Client: The target is a DNA-binding MarR family transcriptional regulator from Micrococcales.

Target sequence: MTELRVLYHDLVRFETELWTAIDARLRANCDMQLTWFEIMQLLRHREGQRVHDVAREFVITVGGASKVIDRIEAAGLCRRVPNPNDRRSTLIVLTAAGKARVDETAPVFEDELARRFSAILGSAELDRMAAGLRLLRSASDTDDRSKIV

Starting binder: MTLDARAQAAAKRYIRLFATDGDPTDEQIQEMADDWVQYLREEVGEPEGLTEDDYAEAAEAFIKHAREFVEEQR

Structure prediction before any mutation:
């Protein structure tokens, strides 16, 4: 329908504009690209991550994930360490510098989210939008999870 | 979801993950396409009956969408 087609176009355009704005701000204010921040935030908040766990989260091959991890490691922000529960595998952990960079970048990321959402929409409007998105995502997860990728 | 739609989504994802030093070169876009096609072979292809022609189409679609996405960022 015409309204749903407009909604679809607005969702796609808003996502791109939001992503671009956040990435630009993180680069300018934190010398950090958004995708590295996303990977590092995963590492900050989930213990025991291996390369294939990152690959699964970002929907790429293990080889692809290994390449982006190598770049973050070369920047001194993460490292590979032996897995204490399985010495044949390695874990990806943030360095002290990596933890510091996530911790200083996170408030800038949150501020840009607030500018793009909370400064424009009231709390009731945000709550309705969030609930609608949650419902749509929940229905998709149960029906089409294996088919999306 | 069609292979073209999957390629469009994947191209955006890959550009965002791997284009760290400005616009990607054609070689870099090809490497991204190769990685995504490998992902299709490993995780999608056999259950969905994808053929070698489908993989070739997926690679071409990925490259097209990656170039378009890069141009949109300019």
């Amino acid at each position: 329908m015409t309204e749903l087609r407009v909604l679809y176009h607005d969702l796609v355009r808003f996502e791109t504009e939001l992503w671009t704005a956040i990435d630009a701000r993180l680069r300018a204010n934190c010398d950090m690209q958004l995708t590295w921040f996303e990977i590092m935030q995963l590492l900050r908040h989930r213990e025991g991550q291996r390369v294939h766990d990152v690959a699964r989260e970002f929907v790429i091959t293990v080889g692809g994930a290994s390449k982006v991890i190598d770049r973050i490691e070369a920047a001194g922000l993460c490292r590979r360490v032996p897995n204490p529960n399985d010495r044949r595998s390695t874990l990806i952990v943030l360095t002290a510098a990596g933890k510091a960079r996530v911790d200083e970048t996170a408030p800038v990321f949150e501020d840009e989210l607030a500018r793009r959402f909370s400064a424009i929409l009231g709390s009731a409007e945000l709550d309705r939008m969030a609930a609608g998105l949650r419902l749509l995502r929940s229905a998709s997860d149960t029906d089409d999870r294996s088919k999306i990728v | 979801m069609t292979l073209d739609a999957r390629a469009q989504a994947a191209a955006k994802r890959y550009i965002r993950l791997f284009a760290t030093d400005g616009d990607p070169t054609d070689e870099q876009i090809q490497e991204m396409a190769d990685d995504w096609v490998q992902y299709l072979r490993e995780e999608v292809g056999e259950p969905e009956g994808l053929t070698e022609d489908d993989y070739a189409e997926a690679a071409e679609a990925f490259i097209k969408h990656a170039r378009e996405f890069v141009e949109e960022q300019r």

Consultant: The structures and binding effects discussed here all come from computation rather than measurement.

Client: Would D35S in the binder tighten or loosen its grip on the target?

Consultant: Loosen it, according to the prediction. Asp35, on the binder's second helix, hydrogen-bonds to the target's Thr61 and rests against it. With serine there, the complex cannot be placed reliably. Serine is shorter and uncharged, so it may be unable to keep that bond. The starting design stays.

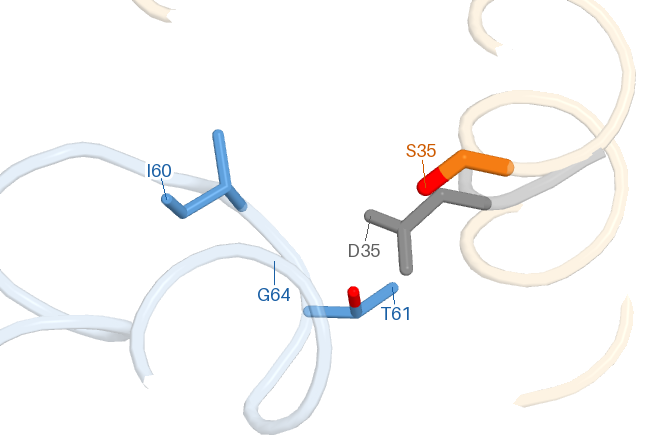
D35S beside the target's Ile60, Thr61 and Gly64, with the old side chain gray, the new one orange and target residues blue. The close-ups each come from a single predicted structure, whose polar contacts are dashed; only those that persist from model to model count as bonds in the text.

Client: What happens to affinity when L17I is introduced?

Consultant: Predicted affinity rises. Leu17, on the binder's first helix, packs against the target's Thr35 and Ile60. Isoleucine only grazes those residues, along with the target's Gln33, Phe58 and Val68. It is similarly hydrophobic but branches nearer the backbone, which may fit this patch better, though such light contacts do not fully explain the gain. This mutant becomes the best design so far.

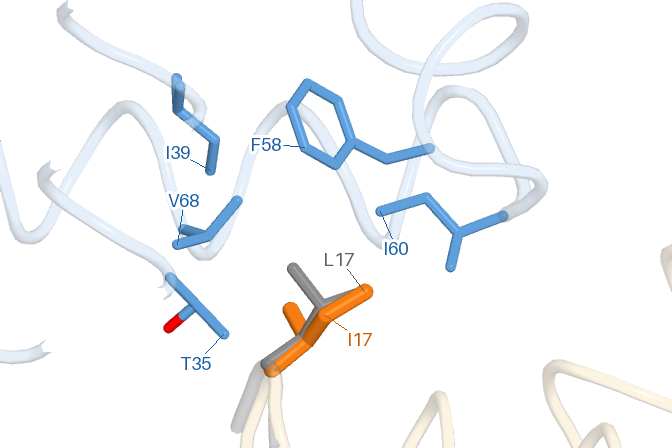
L17I among the target's Thr35, Ile39, Phe58, Ile60 and Val68.

Client: Would you expect E31Y to destabilise the complex?

Consultant: No, its predicted stability is about the same. Neither glutamate nor tyrosine at this spot on the binder's second helix makes lasting contact with the target, so the new ring apparently has nothing to work with. Glu31 stays.

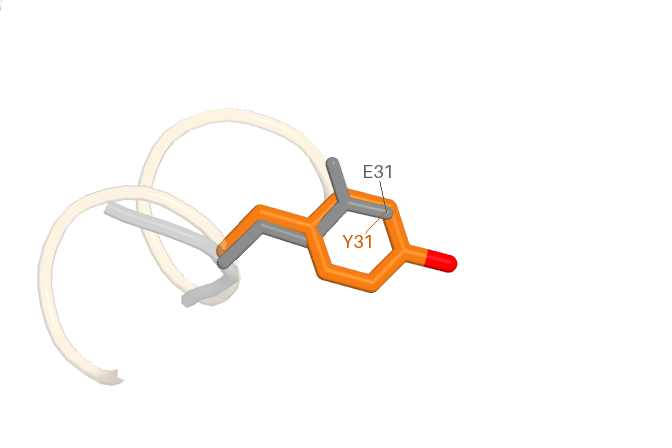
E31Y, with no target residue near enough to be drawn.

Client: Does Y39E make for a tighter or a looser hold?

Consultant: A much looser one is predicted. Tyr39, on the binder's second helix, lies against Val59 and Ile60 in a target loop. Glutamate replaces its broad ring with a charge that is costly to bury beside hydrophobic side chains. That may be why no dependable binding arrangement emerges, and the change is dropped.

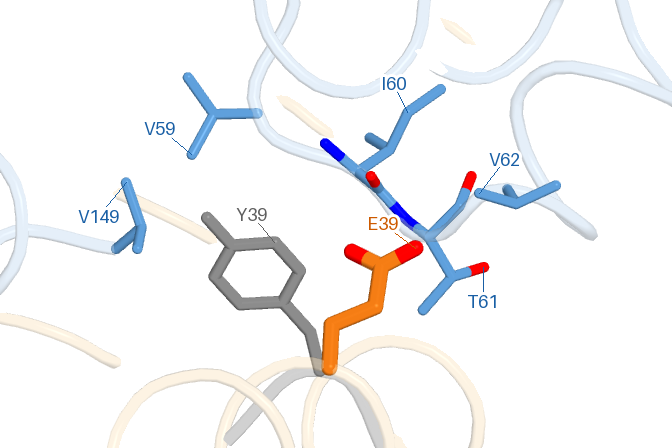
Y39E laid onto the earlier design's pose, near the target's Val59, Ile60, Thr61 and Val149.

Client: How does affinity respond to E48A?

Consultant: It holds roughly steady in the prediction. The binder's Glu48, on the second helix, has no persistent partner on the target, and neither does alanine. Removing this charge seems to cost nothing and gain nothing, so the change is not kept.

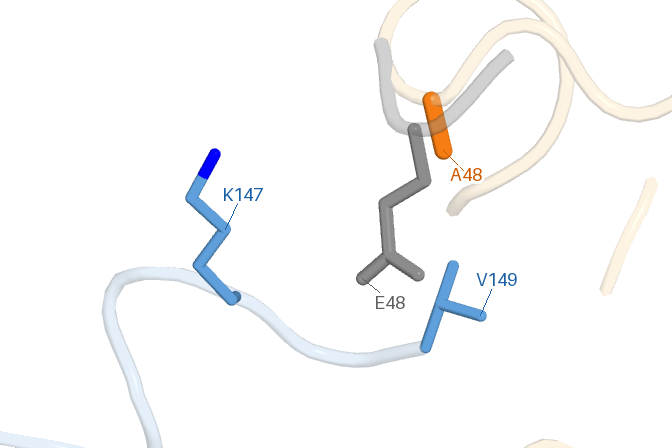
E48A with the target's Lys147 and Val149.

Client: Is T20E likely to destabilise the complex?

Consultant: No, computed stability barely moves. Thr20, in the loop after the binder's first helix, packs against the target's Gln33 and makes a backbone hydrogen bond to its Arg27. Glutamate gives these up to lie against the target's Arg71 and form a salt bridge with it. The exchange seems to come out even: a new charge pair need not help when it displaces other contacts. Thr20 stays.

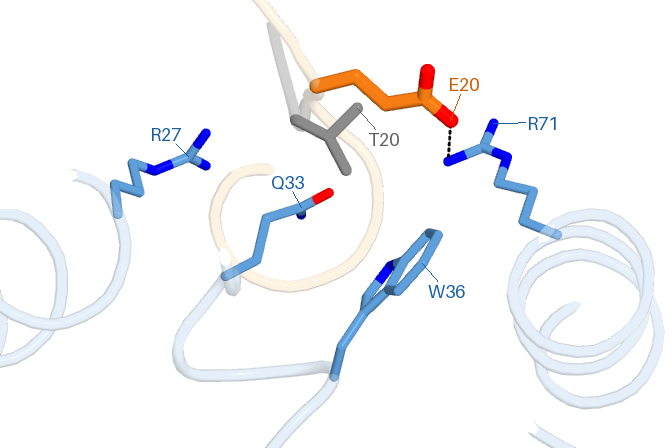
T20E with the target's Arg27, Gln33, Trp36 and Arg71.

Client: Would Y14R strengthen or weaken the grip?

Consultant: Strengthen it, the prediction says. Tyr14, on the binder's first helix, packs against the target's Ile60. Arginine keeps that contact and adds a hydrogen bond to the backbone of the target's Val59. Nearby, the binder's Ile17 settles against Ile60, while its Arg13 loses its own bond to Val59. Arginine probably suits the site because its long stem can cover a hydrophobic side chain while its tip reaches a backbone oxygen. Y14R joins L17I in the best design so far.

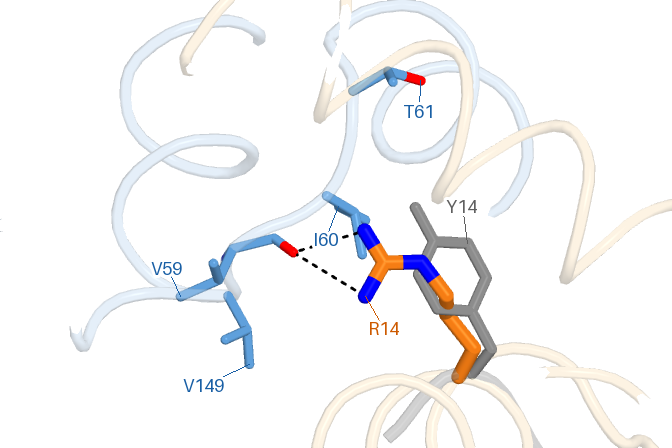
Y14R beside the target's Val59, Ile60, Thr61 and Val149.

Client: What does Y39A do to affinity?

Consultant: Predicted affinity falls sharply. The binder's Tyr39 now covers the target's Val59, Ile60 and Val149, and with alanine the binding position becomes uncertain. Alanine brings no charge, so the lost ring itself seems to matter, which could also account for the glutamate result. Tyrosine is retained.

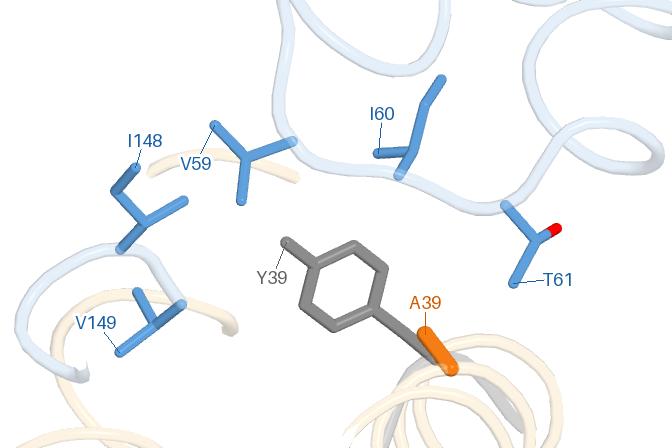
Y39A superimposed on the earlier design's pose, with the target's Val59, Ile60, Thr61, Ile148 and Val149.

Client: Would you expect R16W to make the complex less stable?

Consultant: Yes, far less stable in the prediction. Arg16, on the binder's first helix, forms a salt bridge with the target's Glu15, packs against its Trp19 and makes a backbone hydrogen bond to its Thr35. The tryptophan mutant yields no trustworthy model of the complex. Its rigid rings cannot supply the positive charge and may also crowd the site. Arg16 stays.

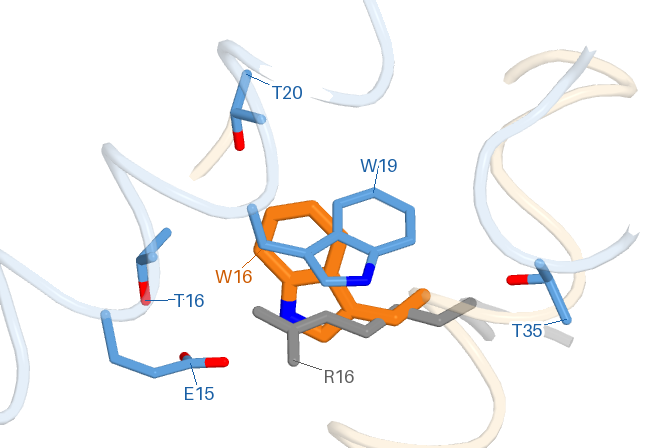
R16W laid onto the earlier design's pose, near the target's Glu15, Thr16, Trp19 and Thr35.

Client: Does R6L tighten the grip or loosen it?

Consultant: It is predicted to loosen it. Arg6, early in the binder's first helix, rests against Val149 at the target's C-terminus. Leucine keeps that contact and also meets the target's Arg145, while the binder's Arg13 gains a hydrogen bond to the Val149 backbone. These added contacts do not explain the decline, and the change is left behind.

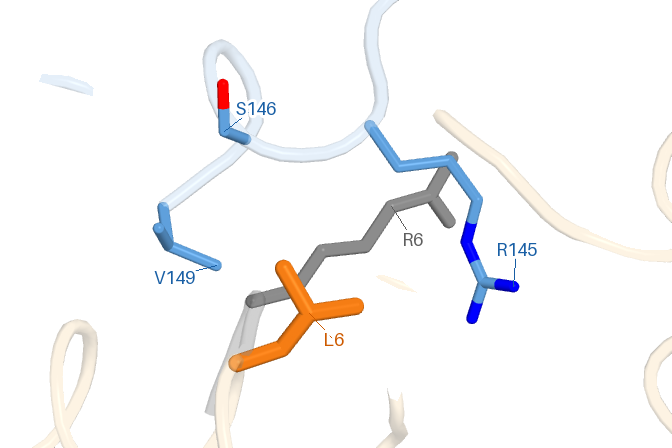
R6L beside the target's Arg145, Ser146 and Val149.

Client: What happens to affinity with Y39R?

Consultant: It drops steeply in the prediction. The binder loses Tyr39's packing against the target's Val59, Ile60 and Val149, and no convincing bound arrangement is found with arginine. With acidic, small and basic replacements all faring badly, the likely need is a broad, uncharged surface that length alone cannot provide. Tyr39 remains.

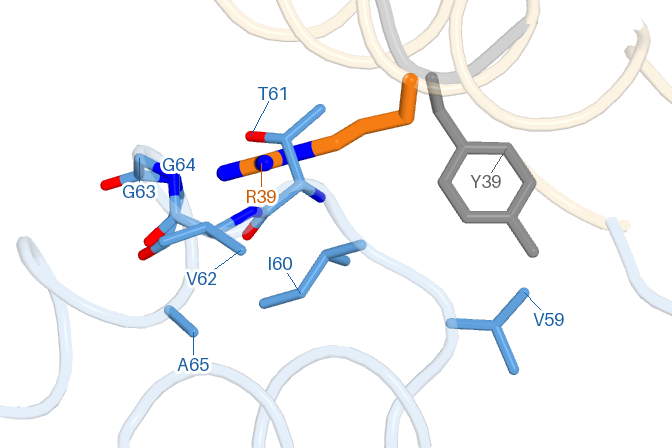
Y39R placed on the earlier design's pose, along the target's stretch from Val59 to Ala65.

Client: Might R13M destabilise the complex?

Consultant: Yes, it is predicted to. Arg13, on the binder's first helix, packs against the target's Val59. Methionine does too, but the binder's Ile17 loses contact with the target's Thr35. The helix may sit a little differently, or the positive charge may matter; the contacts cannot settle which. Arginine is kept.

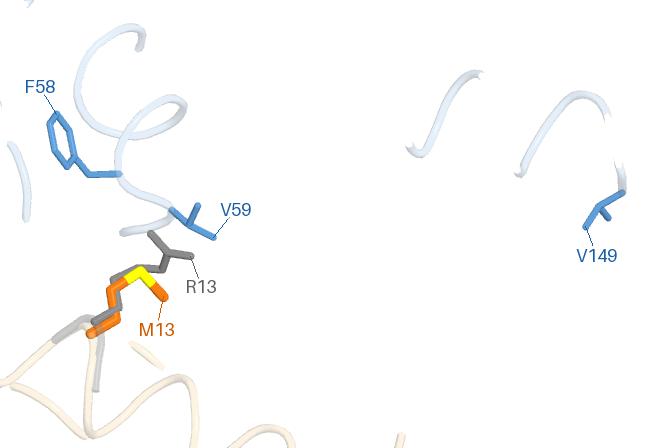
R13M with the target's Phe58, Val59 and Val149.

Client: Would I17K firm up the hold or slacken it?

Consultant: Slacken it greatly, going by the prediction. The binder's Ile17 sits against the target's Thr35 and Ile60, whereas the lysine mutant cannot be positioned with any assurance. Lysine probably forces a charge into a largely nonpolar patch that accepts both leucine and isoleucine. Ile17 stays.

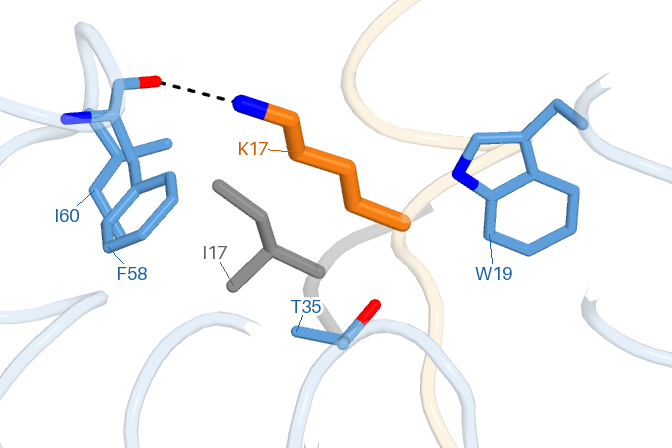
I17K among the target's Trp19, Thr35, Phe58 and Ile60.

Client: Where does affinity go with F18W?

Consultant: Down, in the prediction. Phe18, on the binder's first helix, packs against the target's Ile60 and Gly64, with a backbone hydrogen bond to its Arg71. Tryptophan keeps that bond and the Gly64 contact, adds a bond to the Gly64 backbone, and trades Ile60 for Val68. The binder's Lys12 gains a hydrogen bond to the target's Thr16, and its Glu31 a salt bridge with the target's Lys67.

However, the binder's Ile17 comes off Thr35 and its Tyr39 off Ile60. The larger ring seems to disturb packing that is worth more than the new polar contacts, so Phe18 stays.

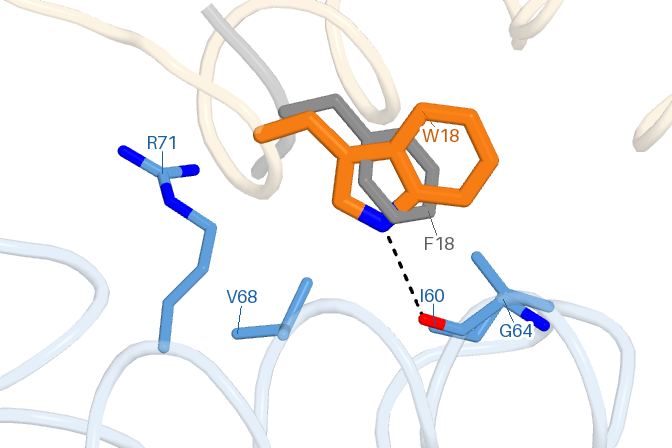
F18W with the target's Ile60, Gly64, Val68 and Arg71.

Client: Would you expect D35E to destabilise the complex?

Consultant: No, it is predicted to stabilise it. Like aspartate, glutamate at binder position 35 rests against the target's Thr61 and hydrogen-bonds to it, but it also bonds to that residue's backbone. The extra methylene probably gives the carboxylate the reach to do both, which fits the poorer showing of the short serine. D35E is carried into the best design so far.

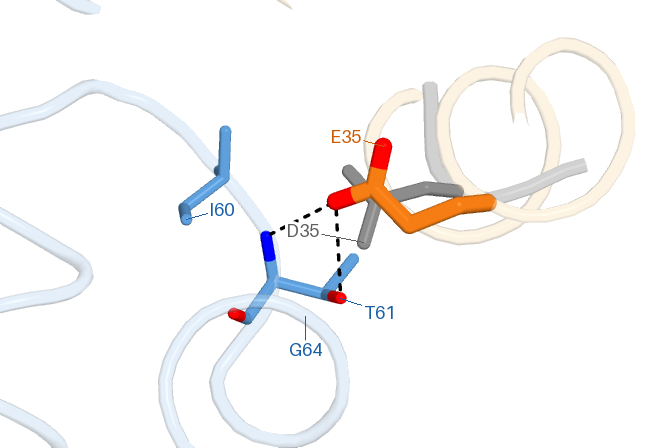
D35E beside the target's Ile60, Thr61 and Gly64.

Client: Does K64R tighten or loosen the grip?

Consultant: Neither, on the computed evidence. Lys64 is on the binder's third helix and has no sustained contact with the target. Arginine preserves the charge and finds no partner either, so there is little for the target to sense. The change is not adopted.

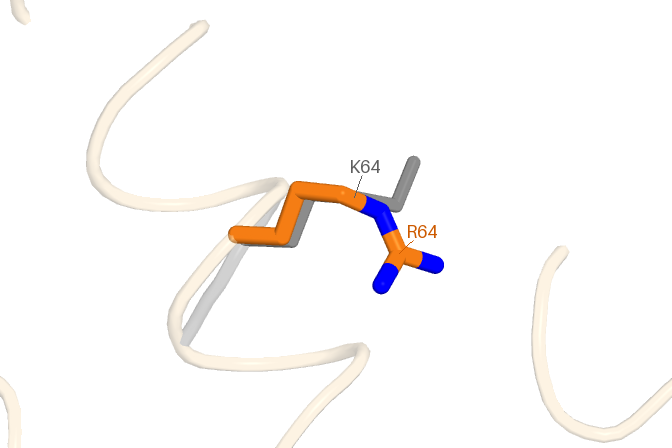
K64R, with no target residue close enough to show.

Client: What becomes of affinity when F62L is introduced?

Consultant: Predicted affinity is about unchanged. Neither phenylalanine nor leucine at this position on the binder's third helix consistently touches the target. The binder's Arg14 loses a hydrogen bond to the backbone of the target's Val149, apparently at little cost. Phe62 stays.

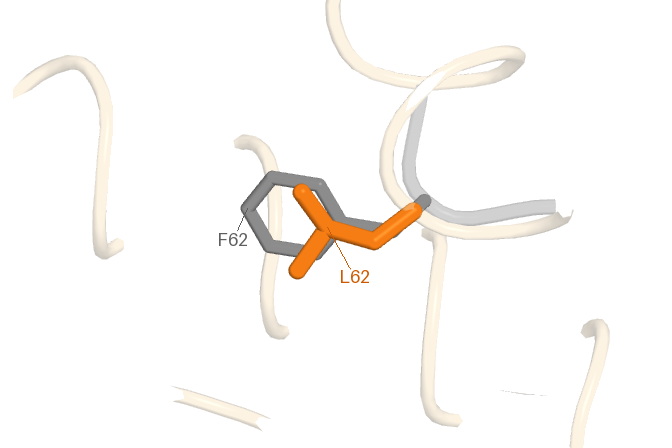
F62L, with no target residue within drawing range.

Client: Which design comes out best overall?

Consultant: The one combining L17I, Y14R and D35E. It is predicted to bind far better than the starting design, and its interface is modelled with confidence.

Final binder: MTLDARAQAAAKRRIRIFATDGDPTDEQIQEMADEWVQYLREEVGEPEGLTEDDYAEAAEAFIKHAREFVEEQR

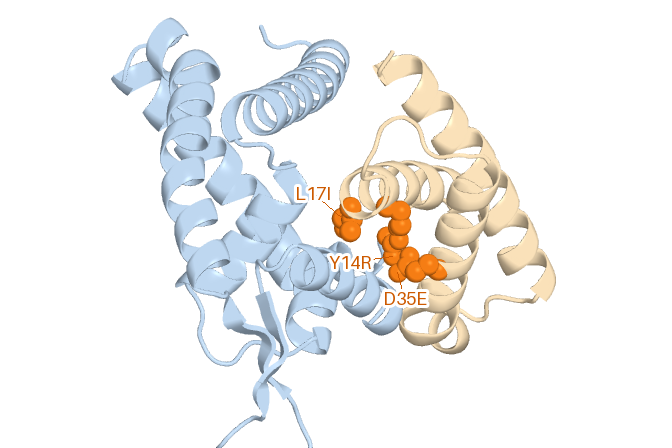
The whole final complex, with the target pale blue, the binder pale orange and the side chains that differ from the start as orange spheres.

Client: So what does this target want from a binder?

Consultant: The predictions favor a close fit around the target's loop of Val59, Ile60 and Thr61. On the binder, that means a broad aromatic side chain at Tyr39, a branched hydrophobic one at Ile17, and phenylalanine rather than the bulkier tryptophan at position 18. Polar groups with enough reach complete the fit: Arg14 bonds to the backbone of the target's Val59 and Val149, and Glu35 to both the side chain and backbone of its Thr61. The binder's Arg16 supplies a positive charge for the target's Glu15 while lying against its Trp19, and arginine is also preferred over the replacements tried at binder positions 6 and 13.

The predictions argue against putting a charge at binder position 17 or 39, trimming the side chain at 35 or 39, or placing tryptophan at 16 or 18. The changes at 31, 48, 62 and 64, which lack steady target contact, make little predicted difference. New contacts alone are no guarantee of a gain, especially when they come at the expense of packing around the target's Ile60 and Thr35.